The starting design is an antibody Fv directed at the double-stranded RNA-binding (DRBM) domain of ribonuclease 3 from Syntrophobacter fumaroxidans.

Target: DYKTQLQELTQARYKLTPVYVLDREEGPDHDKTFHMNVVLEGQVLAGGSGKSKKDAQQAAAEKALQIIAA

Starting design: VH: QVQLVQSGAEVKKPGASVKVSCKASGYTFTSGPMHWVRQAPGQGLEWIGYILPPLNITYYNQKFKNRVTMTRDTSTSTAYMELSRLRSEDTAVYYCARDYNVEGSFISYFDIWGQGTTLTVSS VL: DIQMTQSPSSLSASVGDRVTITCKASQSLSKRGDNLLNWYQQKPGKAPKLLIYAASSLQSGVPSRFSGSGSGTDFTLTISPVQAEDFATYYCQQDLQFPTTFGAGTKLELK

Predicted starting complex, target first:
């Protein structure tokens, strides 16, 4: 679970907790794509998308882990 | 060889500002946070805050009431700490320190320290 | 904020002695089985140097005459036997939460 991994990493290294914010939705009502940003201390780390807000959050968290781990 | 080299001593009057630099070498500057810690003459250590160089994220000790600004220049691997509206009690040695986190754990410590920058604030 | 109470503030010792320095936190420093307490040594005019992390783990390159113990709120740094190069000031640090805070220091002096 990338959200859990990101939270544990940022809490361990920085004592900060990520927050997920909806950026936008697109597509028809029955087939929407959600775009979520993960934010740390007021700054966007990464964005992600998916067919649910949960999927978009997981995608954002995965990208954030790649940036922080690099 | 990993090292942090800080800028030279400063003498300032109350009300002025100071900006101290900390140049990193021998490791990837963007790999983790850089902390600032100060030590008044004959006193202990006081944490000021940190900056996370790849993301320019900062987190400050509230005691400094928005008088501190931490920045960095990733192209020169240099961190900066600026303290404004100086007072005599800001007289101290200021250190930068690298934060090392043991992978997979909450264990962290300052493994590499700069040599210190002496700030004297006097009328 | 977590307060760190360190004692004694100073002590005198001879080379060869066994000395202990204590550090007490205002709340438990335990998280997931780790005690988030570090010990540093500082000589005059020099930056602090890490000795012990996580209460009892010896940093690479630090002599085994240094040891740390304790858990929760009560911690001890032991130096046995004291060597000439050990006369310095010692600080504990809690790293459970920000602001990370240090004890006031213990100065170890040659008797």
């Amino acid at each position: 679970d990338y959200k859990t991994q990101l939270q544990e990493l940022t809490q361990a290294r920085y004592k900060l907790t990520p927050v997920y914010v909806l950026d936008r939705e697109e597509g028809p009502d029955h087939d929407k794509t959600f775009h979520m940003n993960v934010v740390l201390e007021g700054q966007v780390l990464a964005g992600g998308s998916g067919k649910s807000k949960k999927d978009a959050q997981q995608a954002a968290a995965e990208k954030a882990l790649q940036i922080i781990a690099a | 060889q990993v090292q942090l080299v800080q800028s030279g001593a400063e003498v300032k009057k109350p009300g002025a500002s100071v900006k101290v630099s900390c140049k990193a070498s021998g490791y990837t500057f963007t790999s983790g946070p850089m902390h600032w810690v100060r030590q008044a003459p004959g006193q202990g250590l006081e944490w000021i805050g940190y900056i996370l160089p790849p993301l320019n994220i900062t987190y400050y000790n509230q005691k400094f009431k928005n008088r501190v600004t931490m920045t960095r220049d990733t192209s020169t691997s240099t961190a900066y700490m600026e303290l404004s509206r100086l007072r005599s009690e800001d007289t101290a040695v200021y250190y930068c320190a690298r934060d090392y986190n043991v992978e997979g754990s909450f264990i962290s410590y300052f493994d590499i320290w700069g040599q210190g920058t002496t700030l004297t604030v006097s009328s | 904020d977590i307060q760190m109470t360190q004692s004694p503030s100073s002590l005198s010792a001879s080379v060869g002695d066994r000395v202990t320095i204590t550090c007490k936190a205002s709340q438990s420093l335990s998280k997931r089985g780790d005690n988030l307490l570090n010990w540093y040594q500082q000589k005059p005019g020099k930056a602090p140097k890490l000795l012990i992390y996580a209460a009892s783990s010896l940093q690479s390159g630090v002599p085994s005459r240094f040891s740390g113990s304790g858990s929760g709120t009560d911690f001890t740094l032991t130096i046995s036997p004291v060597q000439a190069e050990d006369f310095a000031t010692y600080y504990c640090q809690q790293d459970l939460q920000f602001p990370t805070t240090f004890g006031a220091g213990t100065k170890l002096e040659l008797k």

All structures and effects on binding are computed, and none is measured in the laboratory. Numbering is sequential along each chain. Binder residues carry the prefix VH or VL, and unprefixed residues belong to the target.

Target Y14 lies at the centre of the interface, with VH P33 and VH L52 against it and VH Y50 hydrogen-bonded to its backbone. On one side, VH L55, VH I57 and VH Y59 cover target L16, L40, E41, Q43 and L45. On the other, VH N101 and VH F106 meet the helical residues Q11 to R13. VL R32 forms a salt bridge with target E8, while VL D95 and VL F98 engage K15.

## Candidate 1

Variant VL F98→S, modelled against the target, shows essentially no change in affinity. In CDR-L3, serine still contacts K15 and adds hydrogen bonds to the backbones of Y14 and K15. VH F106 and VH S108 also gain hydrogen bonds to K15, but the VL D95 salt bridge disappears. These changes may cancel, and the starting design remains the baseline.

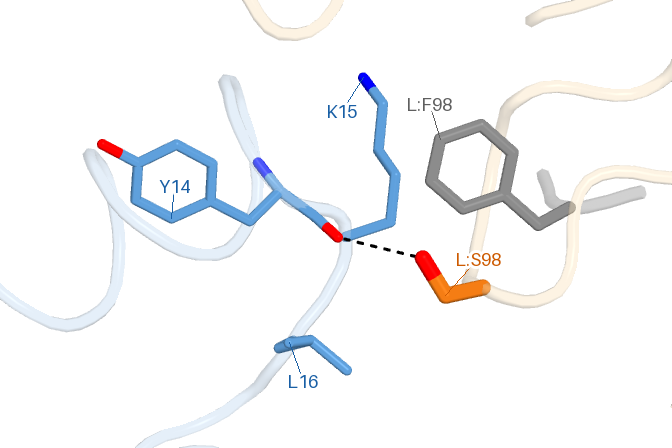
VL F98→S, with the old side chain in gray, the new one in orange and target Y14, K15 and L16 in blue. Each close-up shows one of several predicted models, with close polar atoms joined by dashes; the text goes by what most predictions agree on, which may be fewer bonds.

## Candidate 2

The predicted consequence of VH P54→R is greatly strengthened binding. Proline at this CDR-H2 position has no stable target contact, whereas arginine lies against I68 and A70 and hydrogen-bonds to their backbones. The gain probably comes from reaching this patch, and perhaps from freeing the loop of a rigid proline. The substitution enters the baseline.

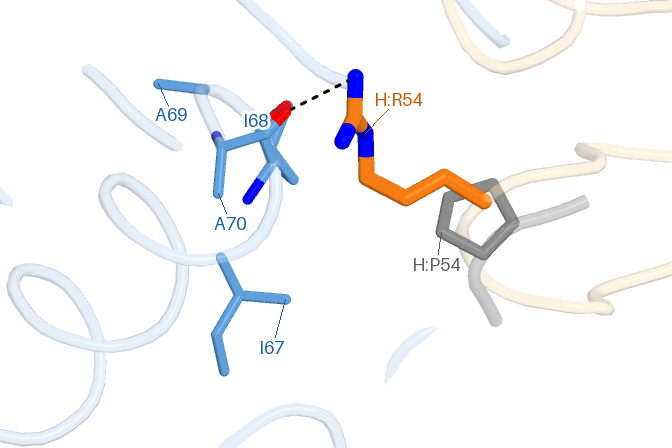
VH P54→R beside target I67, I68, A69 and A70.

## Candidate 3

The VH S105→P/VL D95→W variant is predicted to be a far weaker binder than the baseline. VH S105 in CDR-H3 only grazes A12, while VL D95 in CDR-L3 holds K15 through a salt bridge and a backbone hydrogen bond. The variant cannot be placed reliably. Either a lost charge pair or a stiffened loop could be responsible.

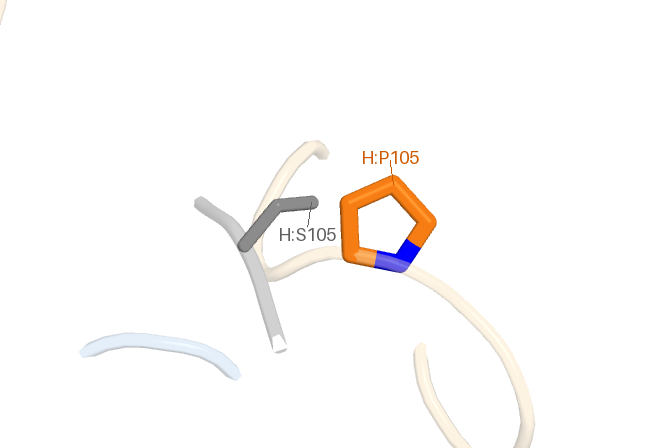
VH S105→P laid onto the baseline pose, with no target residue near enough to draw.

## Candidate 4

The VH L55→Y/VH F106→R variant is expected to lose much of its affinity. In the baseline, the leucine rests on strand residue L45 and the phenylalanine on Q11 and A12. With no dependable model of the new complex, crowding by tyrosine and a poorly accommodated arginine charge are both only possibilities.

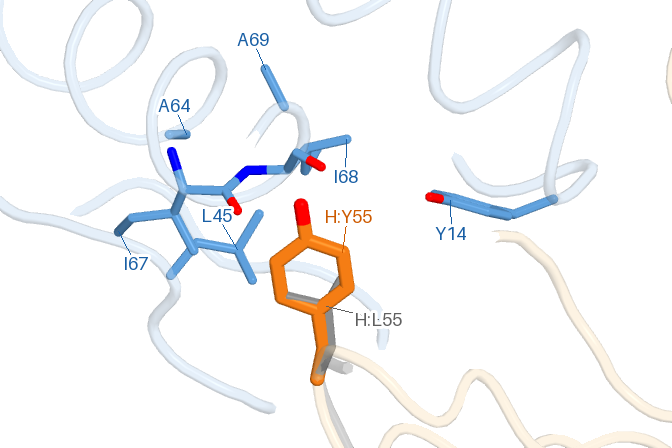
VH L55→Y laid onto the baseline pose, near target Y14, L45, I67 and I68.

## Candidate 5

VH L55→K, when placed in the baseline, shifts predicted binding sharply for the worse. The leucine contacts target L45, but the lysine variant has no well-defined binding mode. A charged side chain is probably a poor match for this nonpolar surface.

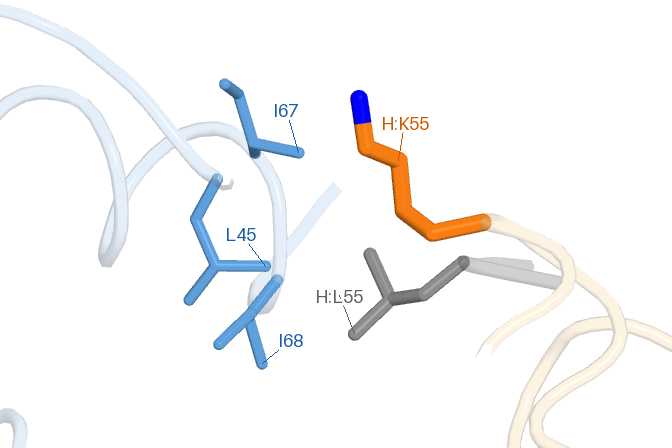
VH L55→K with target L45, I67 and I68.

## Candidate 6

Variant VH D99→S/VL F98→I shows a computed gain in affinity. In CDR-H3, serine gives up the aspartate's marginal contact with R13, and in CDR-L3, isoleucine sits against K15 as phenylalanine does. The contacts do not explain the gain, and this comparison alone cannot assign it. Both substitutions are carried forward.

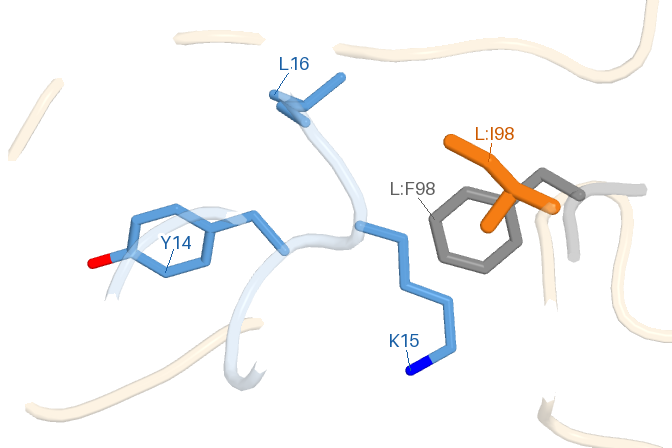
VL F98→I beside target Y14, K15 and L16.

## Candidate 7

The modelled consequence of VH L52→P is weakened binding. Proline keeps this CDR-H2 position in contact with Y14, and new contacts appear, including VH L55 with Y14 and a backbone hydrogen bond from VH I57 to Q43. These do not account for the loss, though proline may distort the loop or cover the tyrosine less well.

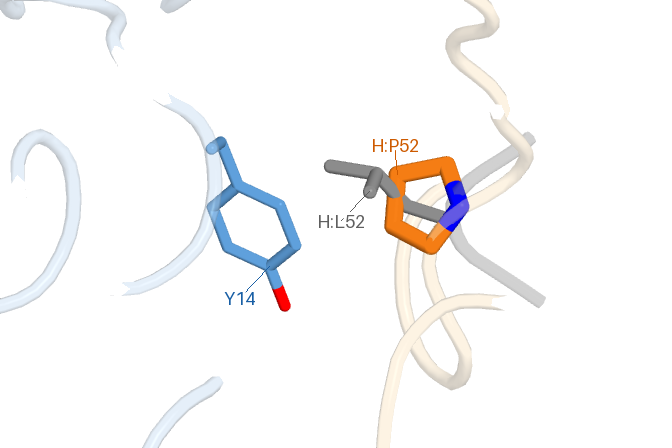
VH L52→P next to target Y14.

## Candidate 8

The VL I98→E variant is computed to be a weaker binder than the baseline. Glutamate still lies against K15 but forms no salt bridge with it, and VH R54 loses its hydrogen bond to the A70 backbone. The carboxylate may pay a cost for shedding water without gaining a partner.

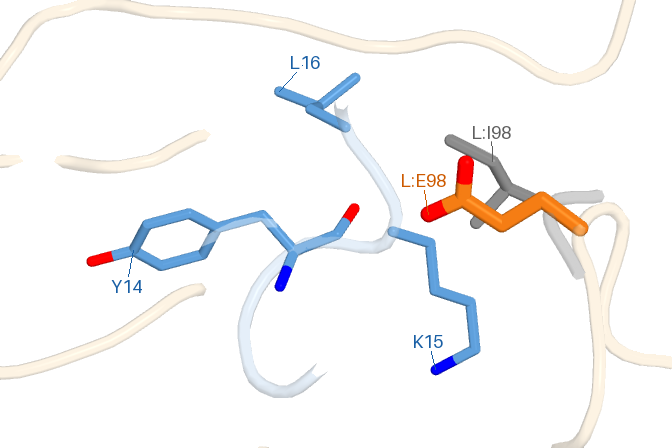
VL I98→E with target Y14, K15 and L16.

## Candidate 9

The VH L52→M/VH L55→G variant is expected to lose affinity. Methionine maintains the Y14 contact, but glycine only brushes L45 and I67, where leucine packs against L45 and I68. VH I57 also leaves L40 and E41, and VH R54 loses its bond to A70, although VH T58 gains one to Q43. Reduced nonpolar packing is a plausible cause, but neither substitution is isolated.

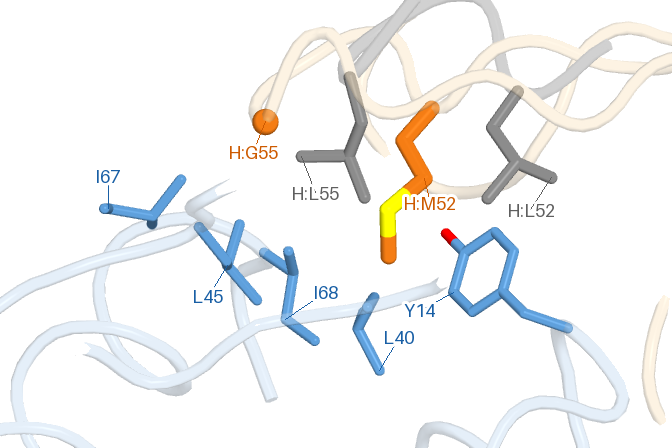
VH L52→M/VH L55→G among target Y14, L40, L45, I67 and I68.

## Candidate 10

VH L52→F/VH R54→E, introduced into the baseline, causes a large unfavorable shift in predicted binding. The original residues contact Y14 and A70, respectively, and the variant's placement is uncertain. Phenylalanine may crowd Y14, or glutamate may be repelled by backbone carbonyls at the end of the target helix.

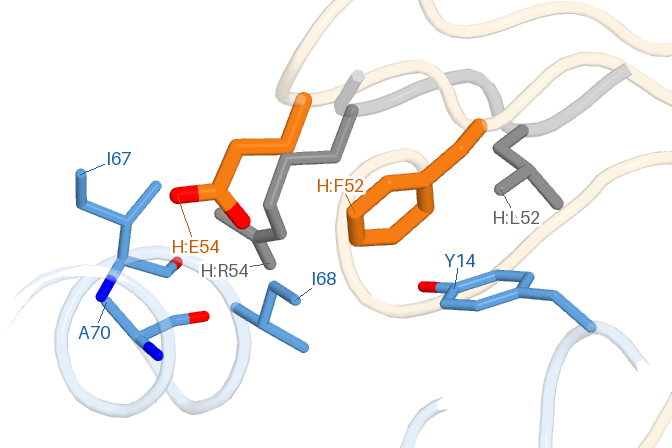
VH L52→F/VH R54→E with target Y14, I67, I68 and A70.

## Candidate 11

Variant VH P33→D, modelled against the target, shows a loss in affinity. Both residues contact Y14 from CDR-H1, but with aspartate present, VH L55 no longer rests on L45. A charge beside the aromatic ring probably suits it less well than proline's nonpolar surface.

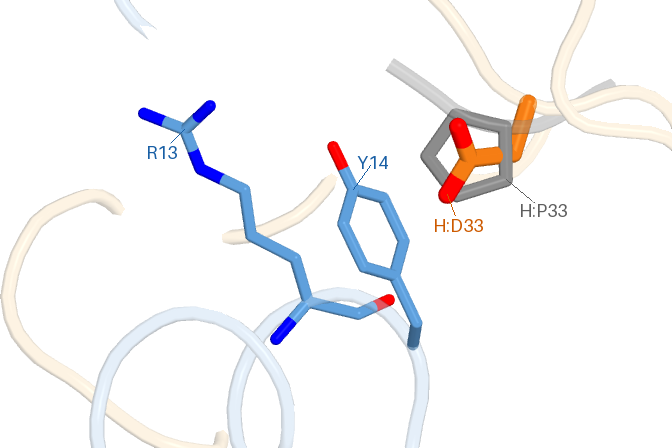
VH P33→D beside target R13 and Y14.

## Candidate 12

The computed consequence of VL R32→Q is greatly weakened binding. The CDR-L1 arginine pairs with E8 on the target helix, whereas the shorter, neutral glutamine makes no lasting contact. This suggests that the salt bridge is a major anchor.

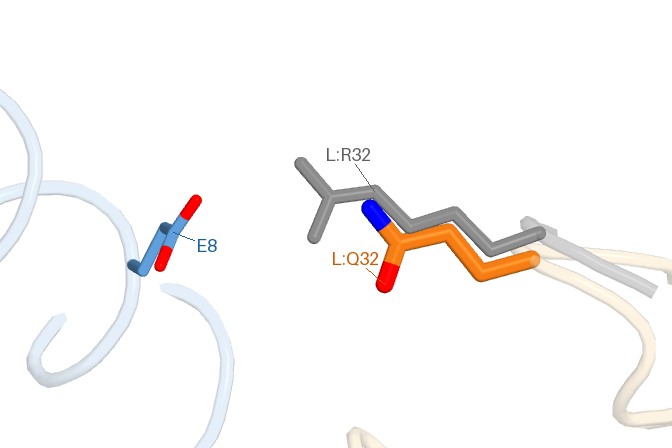
VL R32→Q with target E8.

## Candidate 13

The VH L52→Q/VH I57→H variant is predicted to bind far more weakly than the baseline. Glutamine stays against Y14 and adds a hydrogen bond to it. Histidine retains L40 and Q43 but loses E41, and VH L55 picks up I67. Making two aliphatic positions polar appears to cost more than the new contacts repay, although each one's share is unknown.

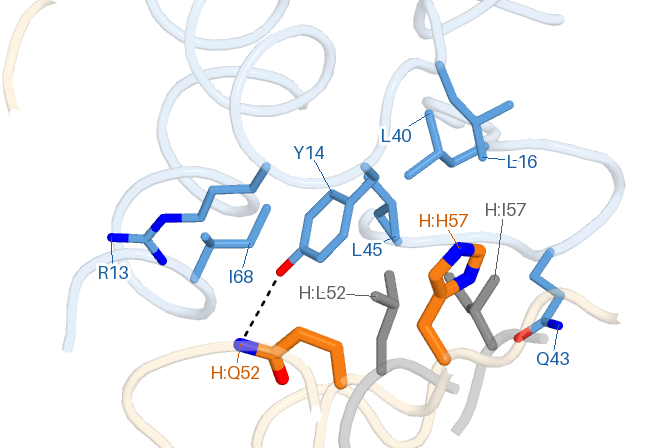
VH L52→Q/VH I57→H near target Y14, L16, L40, Q43 and L45.

## Candidate 14

The VH S99→D variant is expected to gain affinity. Serine has no stable target contact, and the restored aspartate only skims R13, so any benefit may lie in longer-range attraction or in the shape of CDR-H3. Aspartate returns to the baseline, which now differs from candidate 2 only by VL F98→I. The gain in candidate 6 can therefore be traced to the isoleucine.

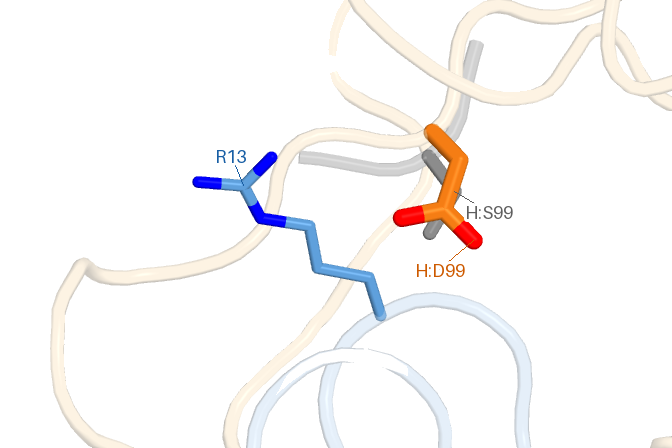
VH S99→D near target R13.

## Candidate 15

VH Y59→N, when placed in the baseline, shifts modelled binding unfavorably. The CDR-H2 tyrosine spans the target loop residues L16 and E41, which asparagine scarcely reaches. A large side chain seems necessary to bridge them.

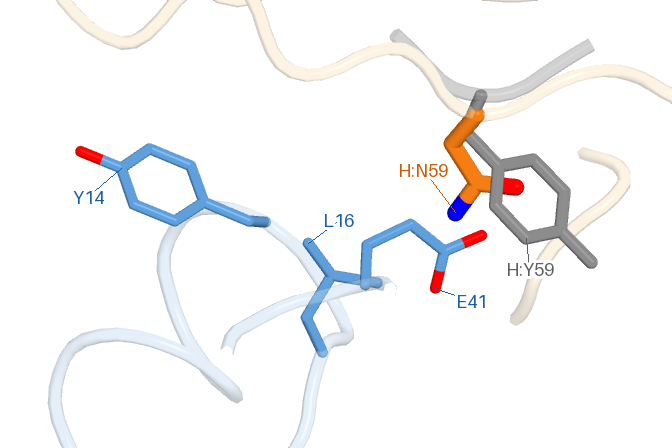
VH Y59→N with target Y14, L16 and E41.

## Candidate 16

Variant VH F106→M shows a large computed loss in affinity. Methionine keeps the contact with A12 but not Q11. The hydrogen bond from VH N101 to the A12 backbone and the salt bridge from VL R32 to E8 also vanish, while VL D95 gains a backbone hydrogen bond to K15. The rigid ring may seat the helix so that neighboring interactions can form.

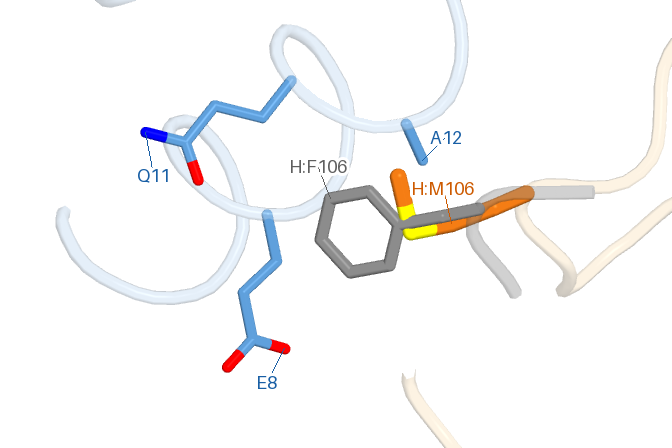
VH F106→M beside target E8, Q11 and A12.

## Candidate 17

The predicted consequence of VH R54→I is roughly preserved binding. Isoleucine stays against I68 but gives up the A70 contact and both hydrogen bonds to the target backbone. Arginine's charge and hydrogen bonds thus appear dispensable when a nonpolar side chain reaches I68. The baseline keeps arginine.

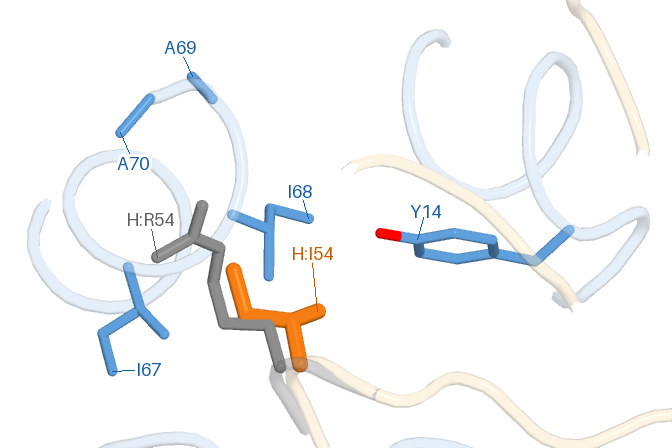
VH R54→I with target Y14 and I67 to A70.

## Final design and target preferences

The best design is candidate 14, which carries VH P54→R/VL F98→I relative to the start. Its interface is modelled with confidence, and its predicted binding is far stronger than that of the starting design.

Final design: VH: QVQLVQSGAEVKKPGASVKVSCKASGYTFTSGPMHWVRQAPGQGLEWIGYILPRLNITYYNQKFKNRVTMTRDTSTSTAYMELSRLRSEDTAVYYCARDYNVEGSFISYFDIWGQGTTLTVSS VL: DIQMTQSPSSLSASVGDRVTITCKASQSLSKRGDNLLNWYQQKPGKAPKLLIYAASSLQSGVPSRFSGSGSGTDFTLTISPVQAEDFATYYCQQDLQIPTTFGAGTKLELK

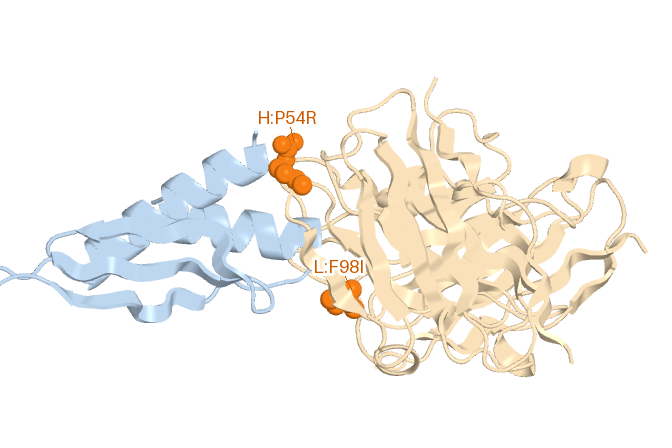
The final complex, with the target in pale blue, the binder in pale orange and the side chains that differ from the start as orange spheres.

The predictions favor a binder that surrounds target Y14 and the adjoining L40, L45 and I68 surface with nonpolar side chains. VH P33, VH L52 and VH L55 serve this role, as does VH I57, although it is varied only in a pair. VH position 54 does best with a side chain that reaches I68, whether arginine or isoleucine, and VH Y59 supplies a ring that spans L16 and E41.

Along the helix bearing E8, the predictions favor an aromatic ring at VH 106 and a positive charge at VL 32. At target K15, the preferred arrangement is isoleucine at VL 98 beside the VL D95 salt bridge, whose own contribution is not isolated. Aspartate is preferred to serine at VH 99 despite making little contact.

The changes to avoid are aspartate at VH 33, lysine at VH 55, glutamate at VL 98, proline at VH 52, loss of the rings at VH 59 or VH 106, and removal of the partner for E8. Added hydrogen bonds alone are a poor guide to predicted affinity at this site.